A tryptophan on a β-strand is the landmark of this site on a BON domain-containing protein from Chloroflexota. The binder is a 64-residue helical minibinder. All structures and binding outcomes here are computed, not measured.

Target sequence: MAVSTRTDEEIQRDILEELKWDTRVRPNEVGVAVKDGVVTLTGWVDSYLKKMAAEEAAHRVRGVKAVVNDIEVRLPSSAERTDEDLAKAALNALQWQAGVPADKIDVTVSHGWVTLKGEVEYGYQKREAERAVERLSGVRGVINLIRVKPGLSPTDLKQKIEQALVRNAELDASRISRSRNPCCMASELIP

Starting binder: SEEEREVEEIYDEMMMFLKNLVDYLEESGEYSDEEIERLAERLIRIFHDIREFLMEIVREMRRQ

The two are predicted to dock like this:
Amino acid sequence: MAVSTRTDEEIQRDILEELKWDTRVRPNEVGVAVKDGVVTLTGWVDSYLKKMAAEEAAHRVRGVKAVVNDIEVRLPSSAERTDEDLAKAALNALQWQAGVPADKIDVTVSHGWVTLKGEVEYGYQKREAERAVERLSGVRGVINLIRVKPGLSPTDLKQKIEQALVRNAELDASRISRSRNPCCMASELIP
Amino acid sequence: SEEEREVEEIYDEMMMFLKNLVDYLEESGEYSDEEIERLAERLIRIFHDIREFLMEIVREMRRQ
């Protein structure tokens, strides 16, 4: 039976080796279990960046079908920040991140969790905003709700104007051939 | 305290679930950004209220 299936033990060894070479993660911080190609990462790390780096390392290994990231982020007491301090740090990090429109991004922090909201033109701006914040000391995690809304192109603007003109023509015809809402008519009759 | 730390761990698990849910919904393409934001904001509120409730229970246990 020719199946391109790796054993769970081979996958585990390769993940441990991948973690060994990843400078962002210390392999003794992370436990690795593999069952039927599903990897479970356990242990605790002292930053959100390390948790995500371990997950990325596991995904790079051939034969991995899914990763369950059960790593806990536990900040040492020397790295703890109030939510106010963390919000200020996040705003500063966004301002110093090249290419990120910090003035269009709103930051909310609750118990070490940072929520980003706002609108940017490009997906890389959304990703870079998250990266700037997730590396901050004291961040337990980032919820990225930034919307990617491309700027209007001349073609898109033209199309929107044309659609608005068609809609207005239809409304004008409707106004002529239909009775208005009685409230609106009463407003016009009362000076 | 140890009980307060356990509540914080539950909160972190709930917030990590939310992060994964948001990522999943965005990748699925089934929902608009506005729909995802509204769901996420509602769940953030719910999870915060759960955290506050659990902290109240911990305080009641300590008084006794």

That tryptophan, target W113, meets the binder's first helix. Each step makes substitutions in the running best, initially the starting binder. Substituted residues are always the binder's, and their contact partners are the target's.

## Step 1: K19V, E34K, A40S, R51K

Binder K19 touches target Y48 and I143 and forms a salt bridge with E130. E34 rests against R147, A40 against L145, and R51 hydrogen-bonds to H111. Does this variant gain or lose predicted affinity?

Result: It loses a great deal, and no reliable pose emerges. Removing K19's charge may contribute, but the four effects cannot be separated.

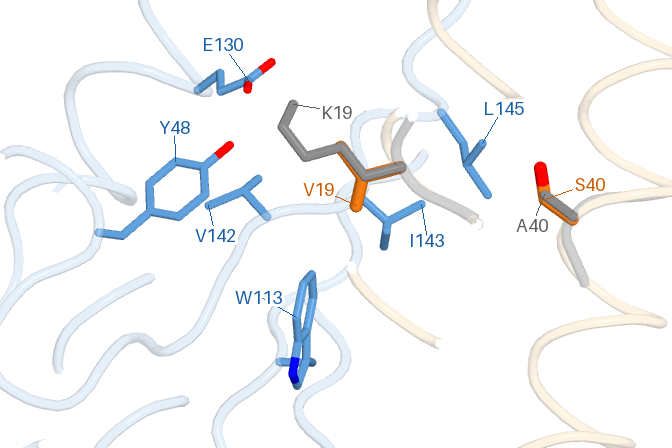
K19V and A40S on the earlier pose near target E130, I143 and L145, with old side chains gray, new ones orange and target residues blue. Dashes in these pictures mark polar contacts in a single prediction; the description keeps to bonds found in a majority of the models.

## Step 2: E9L

Binder E9 pairs with target R74 but also sits near the like-charged E72. Does leucine improve predicted binding?

Result: No, binding is expected to be on a par, and E9 stays. L9 only grazes E72, so losing an attraction may offset relieving a repulsion.

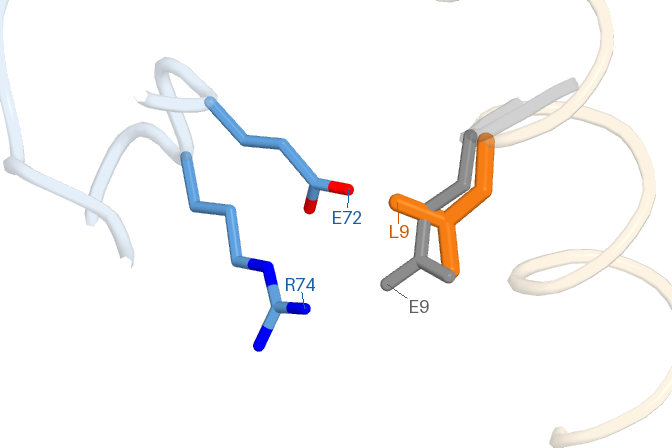
E9L beside target E72 and R74.

## Step 3: E9D, Y11E, E26D, A40G

Binder E9 and E26 pair with target R74 and K126, respectively. Y11 lies against H111 and W113, and A40 against L145. Is this variant predicted to be a stronger binder or a weaker one?

Result: A much weaker one, with no dependable placement in the model. Trading Y11's ring for a charge plausibly costs aromatic packing, though that substitution is not tested alone.

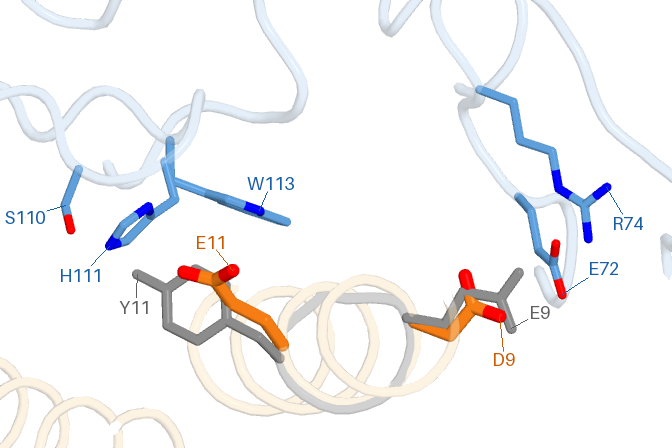
Y11E and E9D on the earlier pose, near target R74, H111 and W113.

## Step 4: E8Y, Y11F, M15I, L18E

Binder E8 has no steady partner. Y11 touches target H111 and W113, M15 touches W113, and L18 meets I143. Is it true that these substitutions would impair recognition?

Result: True, predicted recognition is severely impaired, and the pose is uncertain. A carboxylate facing hydrophobic I143 is one possible cause.

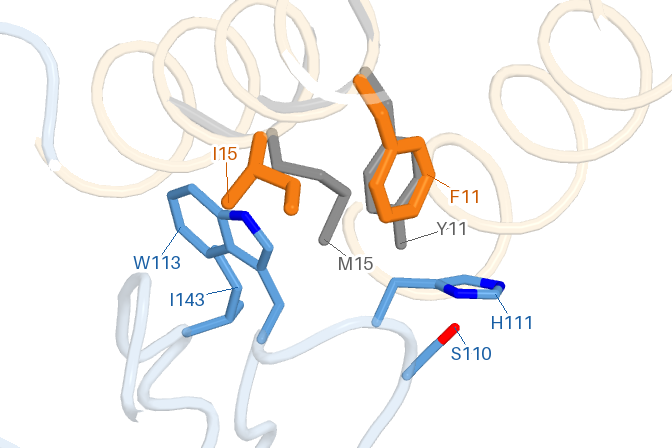
Y11F and M15I on the earlier pose, near target H111, W113 and I143.

## Step 5: D12I, K19R, A40W, R51T

Binder D12 hydrogen-bonds to target W113 and pairs with R140. K19 reaches Y48, E130 and I143, while A40 meets L145 and R51 meets H111. Is the effect on predicted affinity positive, negative or null?

Result: Strongly negative, with no convincing pose. Isoleucine cannot make D12's polar bonds, and tryptophan may crowd L145, but neither explanation is isolated.

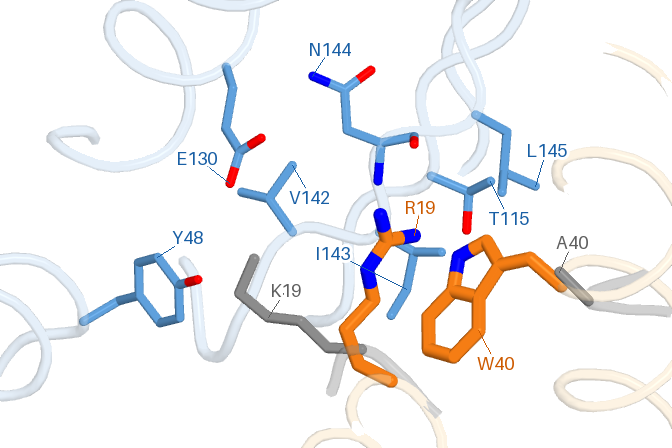
K19R and A40W on the earlier pose, near target Y48, E130 and L145.

## Step 6: R5D, D12N, V22Q, E34Y

Binder R5 sits near the like-charged target R74, and D12 bonds to W113 and R140. V22 touches L145, and E34 touches R147. Do these substitutions reduce predicted affinity?

Result: Yes, sharply, and the model settles on no clear pose. Neutralizing D12 or putting a polar amide against L145 could each contribute.

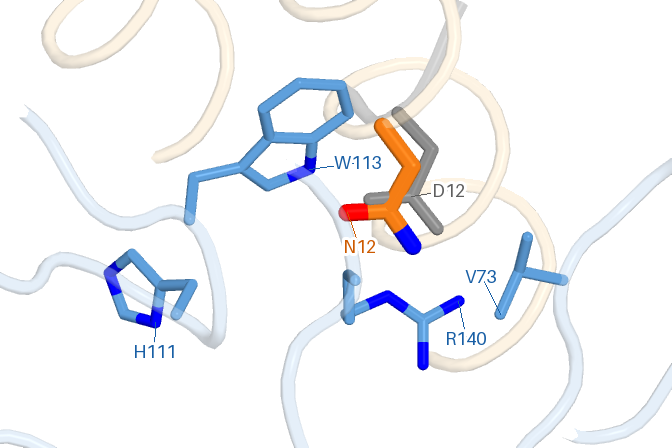
D12N on the earlier pose, near target W113 and R140.

## Step 7: E26W

Binder E26, on the first helix, forms a salt bridge with target K126. Does tryptophan bring a gain or a loss in predicted affinity?

Result: Neither, so E26 stays. The pose shifts, W26 lies against K126, I146 and R147, and binder M15 reaches I143. The added packing may compensate for the lost charge pair.

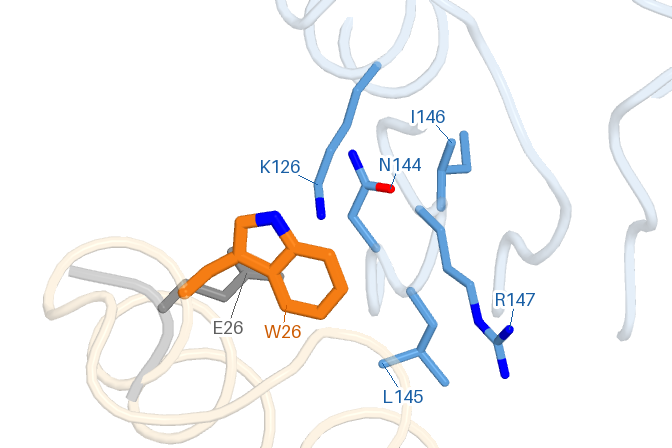
E26W with target K126, I146 and R147.

## Step 8: D23E

Binder D23, also on the first helix, has no steady contact with the target. Does the longer glutamate improve predicted binding?

Result: Yes, predicted binding improves, and D23E joins the running best. E23 approaches the like-charged E130, which does not explain a gain. Binder M15 now touches I143, so the benefit may be indirect, although the same contact brings no net gain in step 7.

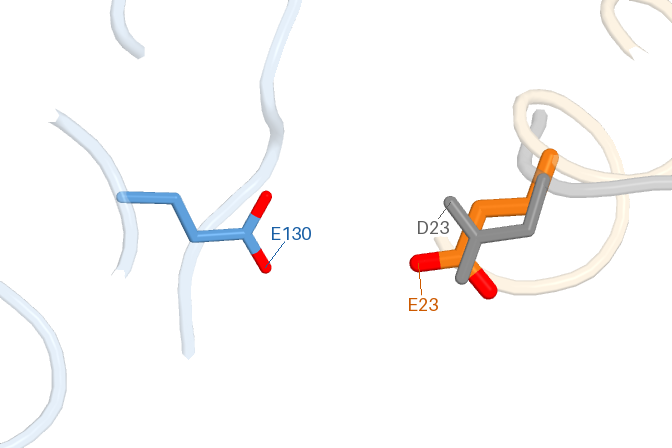
D23E beside target E130.

## Step 9: K19R

In the new running best, binder K19 pairs with target E130 and hydrogen-bonds to the V142 backbone. Does arginine make a stronger or a weaker predicted binder?

Result: A weaker one. R19 keeps both bonds, adds a hydrogen bond to Y48 and touches M52 and I143, while binder E52 loses its hydrogen bond to H111. The bulkier group may disturb the fit elsewhere despite its extra contacts.

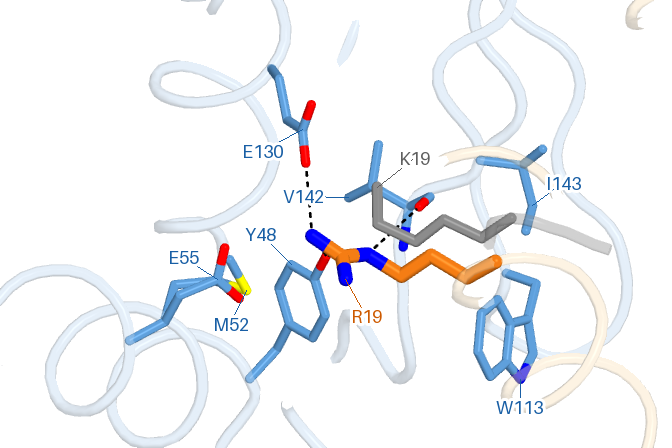
K19R among target Y48, M52, E130, V142 and I143.

## Step 10: Y11W, D12E, E41D, I44L

Binder Y11 touches target H111 and W113, and D12 bonds to W113 and R140. On the second helix, E41 pairs with K117, and I44 grazes T115 and I143. Would these conservative substitutions impair recognition?

Result: Yes, predicted recognition is impaired. W11 adds contacts with S110 and the H111 backbone, D41 retains K117, and L44 grazes T115. E12 keeps W113 but loses R140, and binder E52 loses H111. Those missing bonds may outweigh the additions.

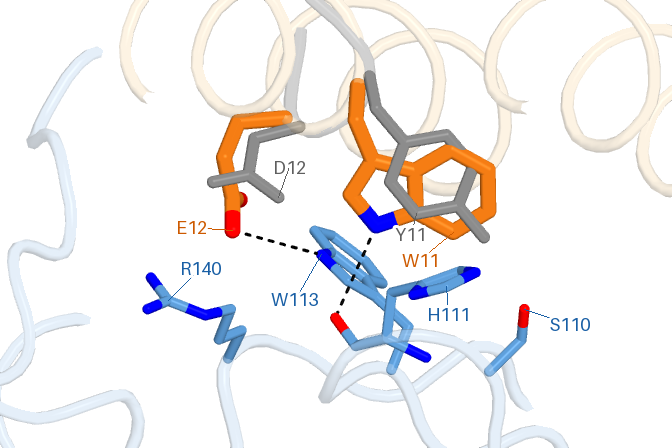
Y11W and D12E near target H111, W113 and R140, with the old binder overlaid on the new pose.

## Step 11: E9M

Binder E9 still lies near both target R74 and E72. Is methionine's effect on predicted affinity positive, negative or null?

Result: About null, and the running best is unchanged. M9 only brushes E72. As with leucine, the salt bridge here appears dispensable.

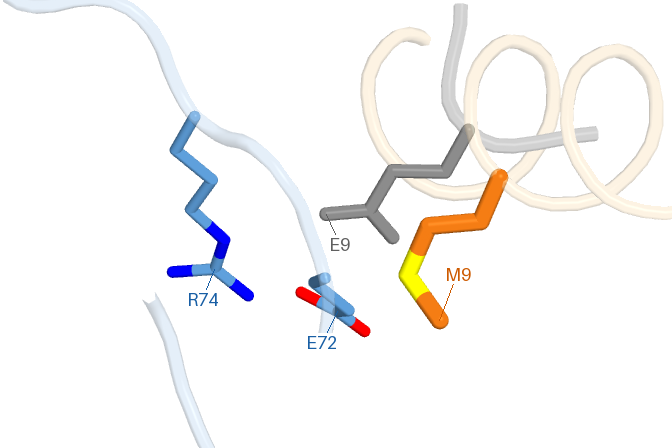
E9M beside target E72 and R74.

## Step 12: E27D

Binder E27, on the first helix, has no lasting target contact. Does shortening it reduce predicted affinity?

Result: No, it leaves it about as is, and E27 stays. D27 also lacks a partner and keeps the same charge, which probably explains the indifference.

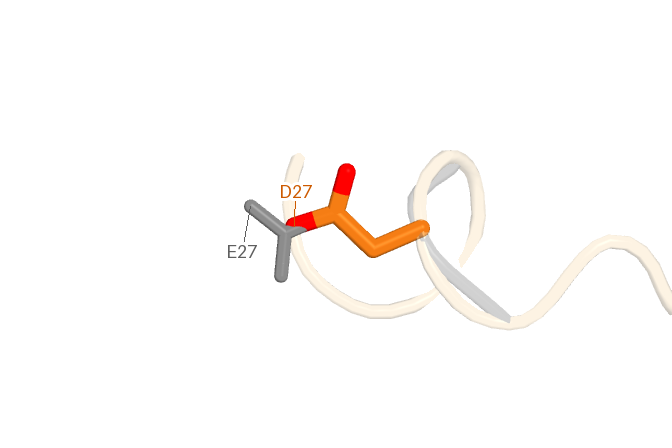
E27D, with the old binder overlaid on the new pose and no target residue near enough to draw.

## Step 13: L18F

Binder L18 makes hydrophobic contact with target I143, on a strand. Does the phenylalanine variant gain or lose predicted affinity?

Result: It loses heavily. F18 still touches I143, so the contacts alone do not explain the drop. A broad, rigid ring may fit poorly where a branched side chain sits comfortably.

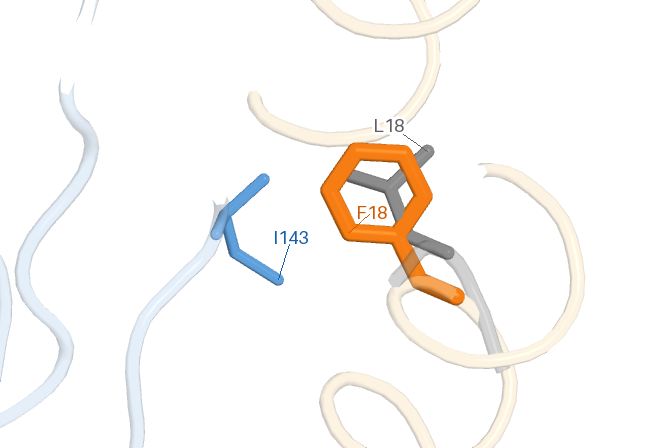
L18F beside target I143.

## Step 14: L18Y

The same leucine, facing target I143, now becomes tyrosine. Does predicted binding improve?

Result: No, it declines steeply, and no trustworthy pose remains. Both aromatic substitutions are costly on their own, suggesting that this position is sensitive to size and shape.

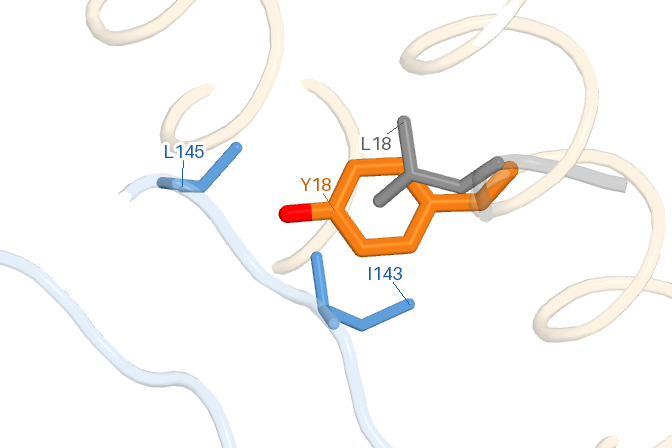
L18Y with target I143 and L145.

## Step 15: D12W, M16Y, D33E, A40I

Binder D12 bonds to target W113 and R140. M16 touches W113, D33 touches R147, and A40 touches L145. Do larger side chains make a stronger or a weaker predicted binder?

Result: A far weaker one. Y16 spreads across Y48, K51, V73 and W113, E33 bonds to the V148 backbone, and I40 retains L145. However, W12 merely rests against R140, and binder Y11 and M15 lose W113 and I143, respectively. Disruption around W113 may outweigh the new contacts.

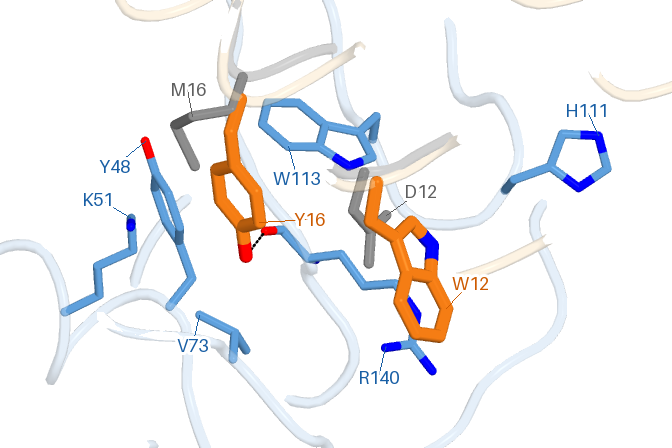
M16Y and D12W among target Y48, K51, W113 and R140.

## Step 16: E8D, D12E, K19Q, R51N

Binder E8 grazes target R140, and D12 bonds to W113 and R140. K19 engages E130 and V142, and R51 engages H111. Is it true that recognition would suffer?

Result: True, predicted recognition suffers greatly. D8 and E12 both pair with R140, and N51 still bonds to H111. Q19 keeps the V142 bond but has no salt bridge to E130, while binder Y11 loses W113 and E52 loses H111. Any of these losses could matter.

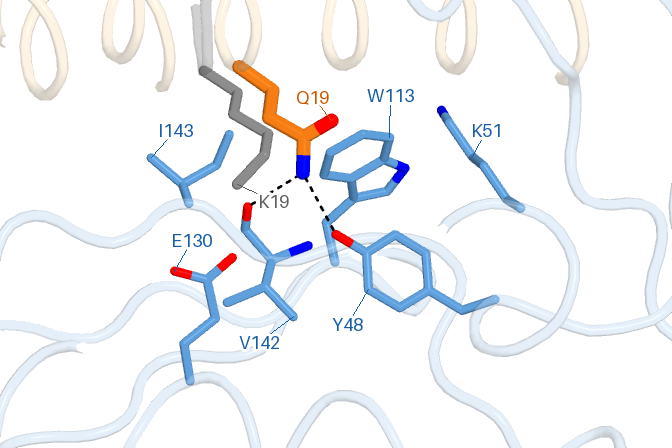
K19Q among target Y48, W113, E130 and V142.

## Step 17: Y11V, E26D, E37D, E52Q

Binder Y11 lies against target H111 and W113. E26 pairs with K126, E37 pairs with R147, and E52 hydrogen-bonds to H111. Is the predicted effect on affinity positive, negative or null?

Result: Strongly negative. V11 and Q52 lack steady partners, D26 hardly reaches K126, and binder L18 loses I143, although D37 retains R147. Shorter side chains may loosen several parts of the interface together.

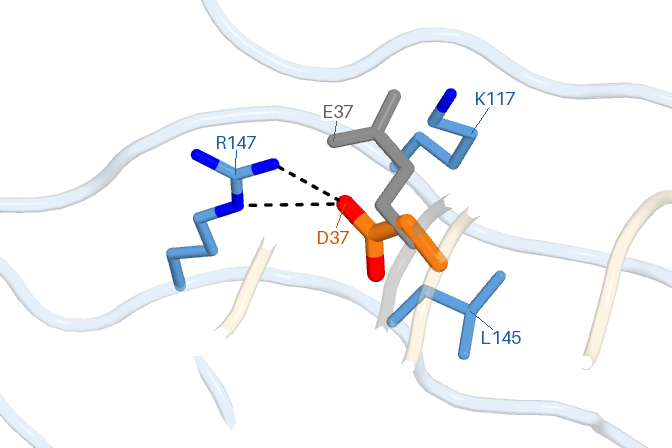
E37D with target K117, L145 and R147.

## Step 18: E9M, N20R, H48N, R51Y

Binder E9 pairs with target R74 near E72, and N20 has no steady partner. H48 grazes S110 and H111, while R51 touches and hydrogen-bonds to H111. Do these substitutions reduce predicted affinity?

Result: No, they raise it, and all four join the running best. R20 forms a salt bridge with E55, N48 hydrogen-bonds to S110, Y51 lies against H111, and M9 against E72. Binder E37 gains contact with K117, E23 no longer sits near E130, and E52 loses H111. The new polar pairs may help. E9M alone changes little in step 11, but no single substitution can take the credit.

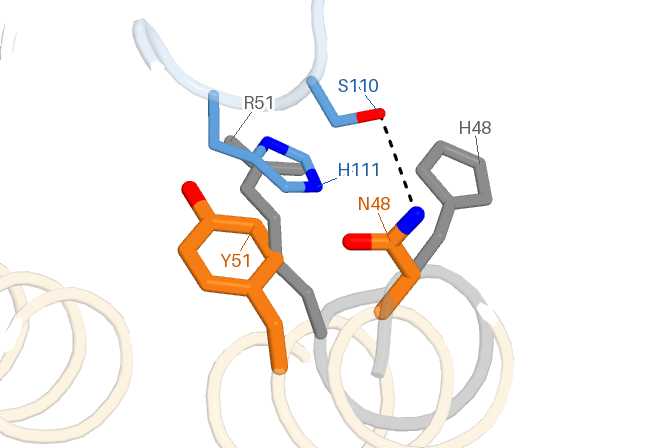
H48N and R51Y beside target S110 and H111.

## What this target wants

The best design overall comes from step 18. It carries E9M, N20R, D23E, H48N and R51Y, has a confidently modelled interface, and is predicted to bind better than the start.

Final binder: SEEEREVEMIYDEMMMFLKRLVEYLEESGEYSDEEIERLAERLIRIFNDIYEFLMEIVREMRRQ

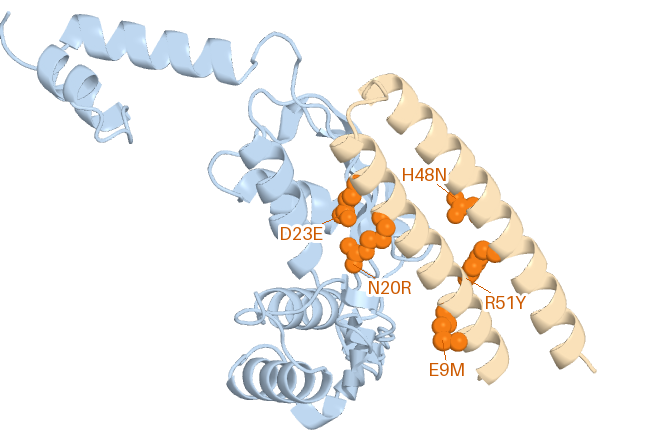
The final complex, with the target pale blue, the binder pale orange and side chains that differ from the start as orange spheres.

The predictions favor a first helix that surrounds target W113 with an aromatic Y11, flexible M15 and M16, and a short, acidic D12 that also pairs with R140. Modest aliphatic side chains cover the hydrophobic patch, with L18 on target I143 and V22 and A40 on L145. Lysine at binder position 19 links E130 to the V142 backbone. Of these preferences, only L18 and K19 are supported by single substitutions.

Around this core, the favored design sets binder E37 and E41 against target R147 and K117, and keeps glutamate at 23. Binder R20, N48 and Y51, facing E55, S110 and H111, are supported as a group. Positions 9 and 26 tolerate the hydrophobic replacements tried.

The predictions argue against aromatic rings at 18, arginine at 19 and, less certainly, disturbing Y11, D12 or the salt bridge to target E130. Extra contacts from larger side chains do not by themselves improve predicted binding.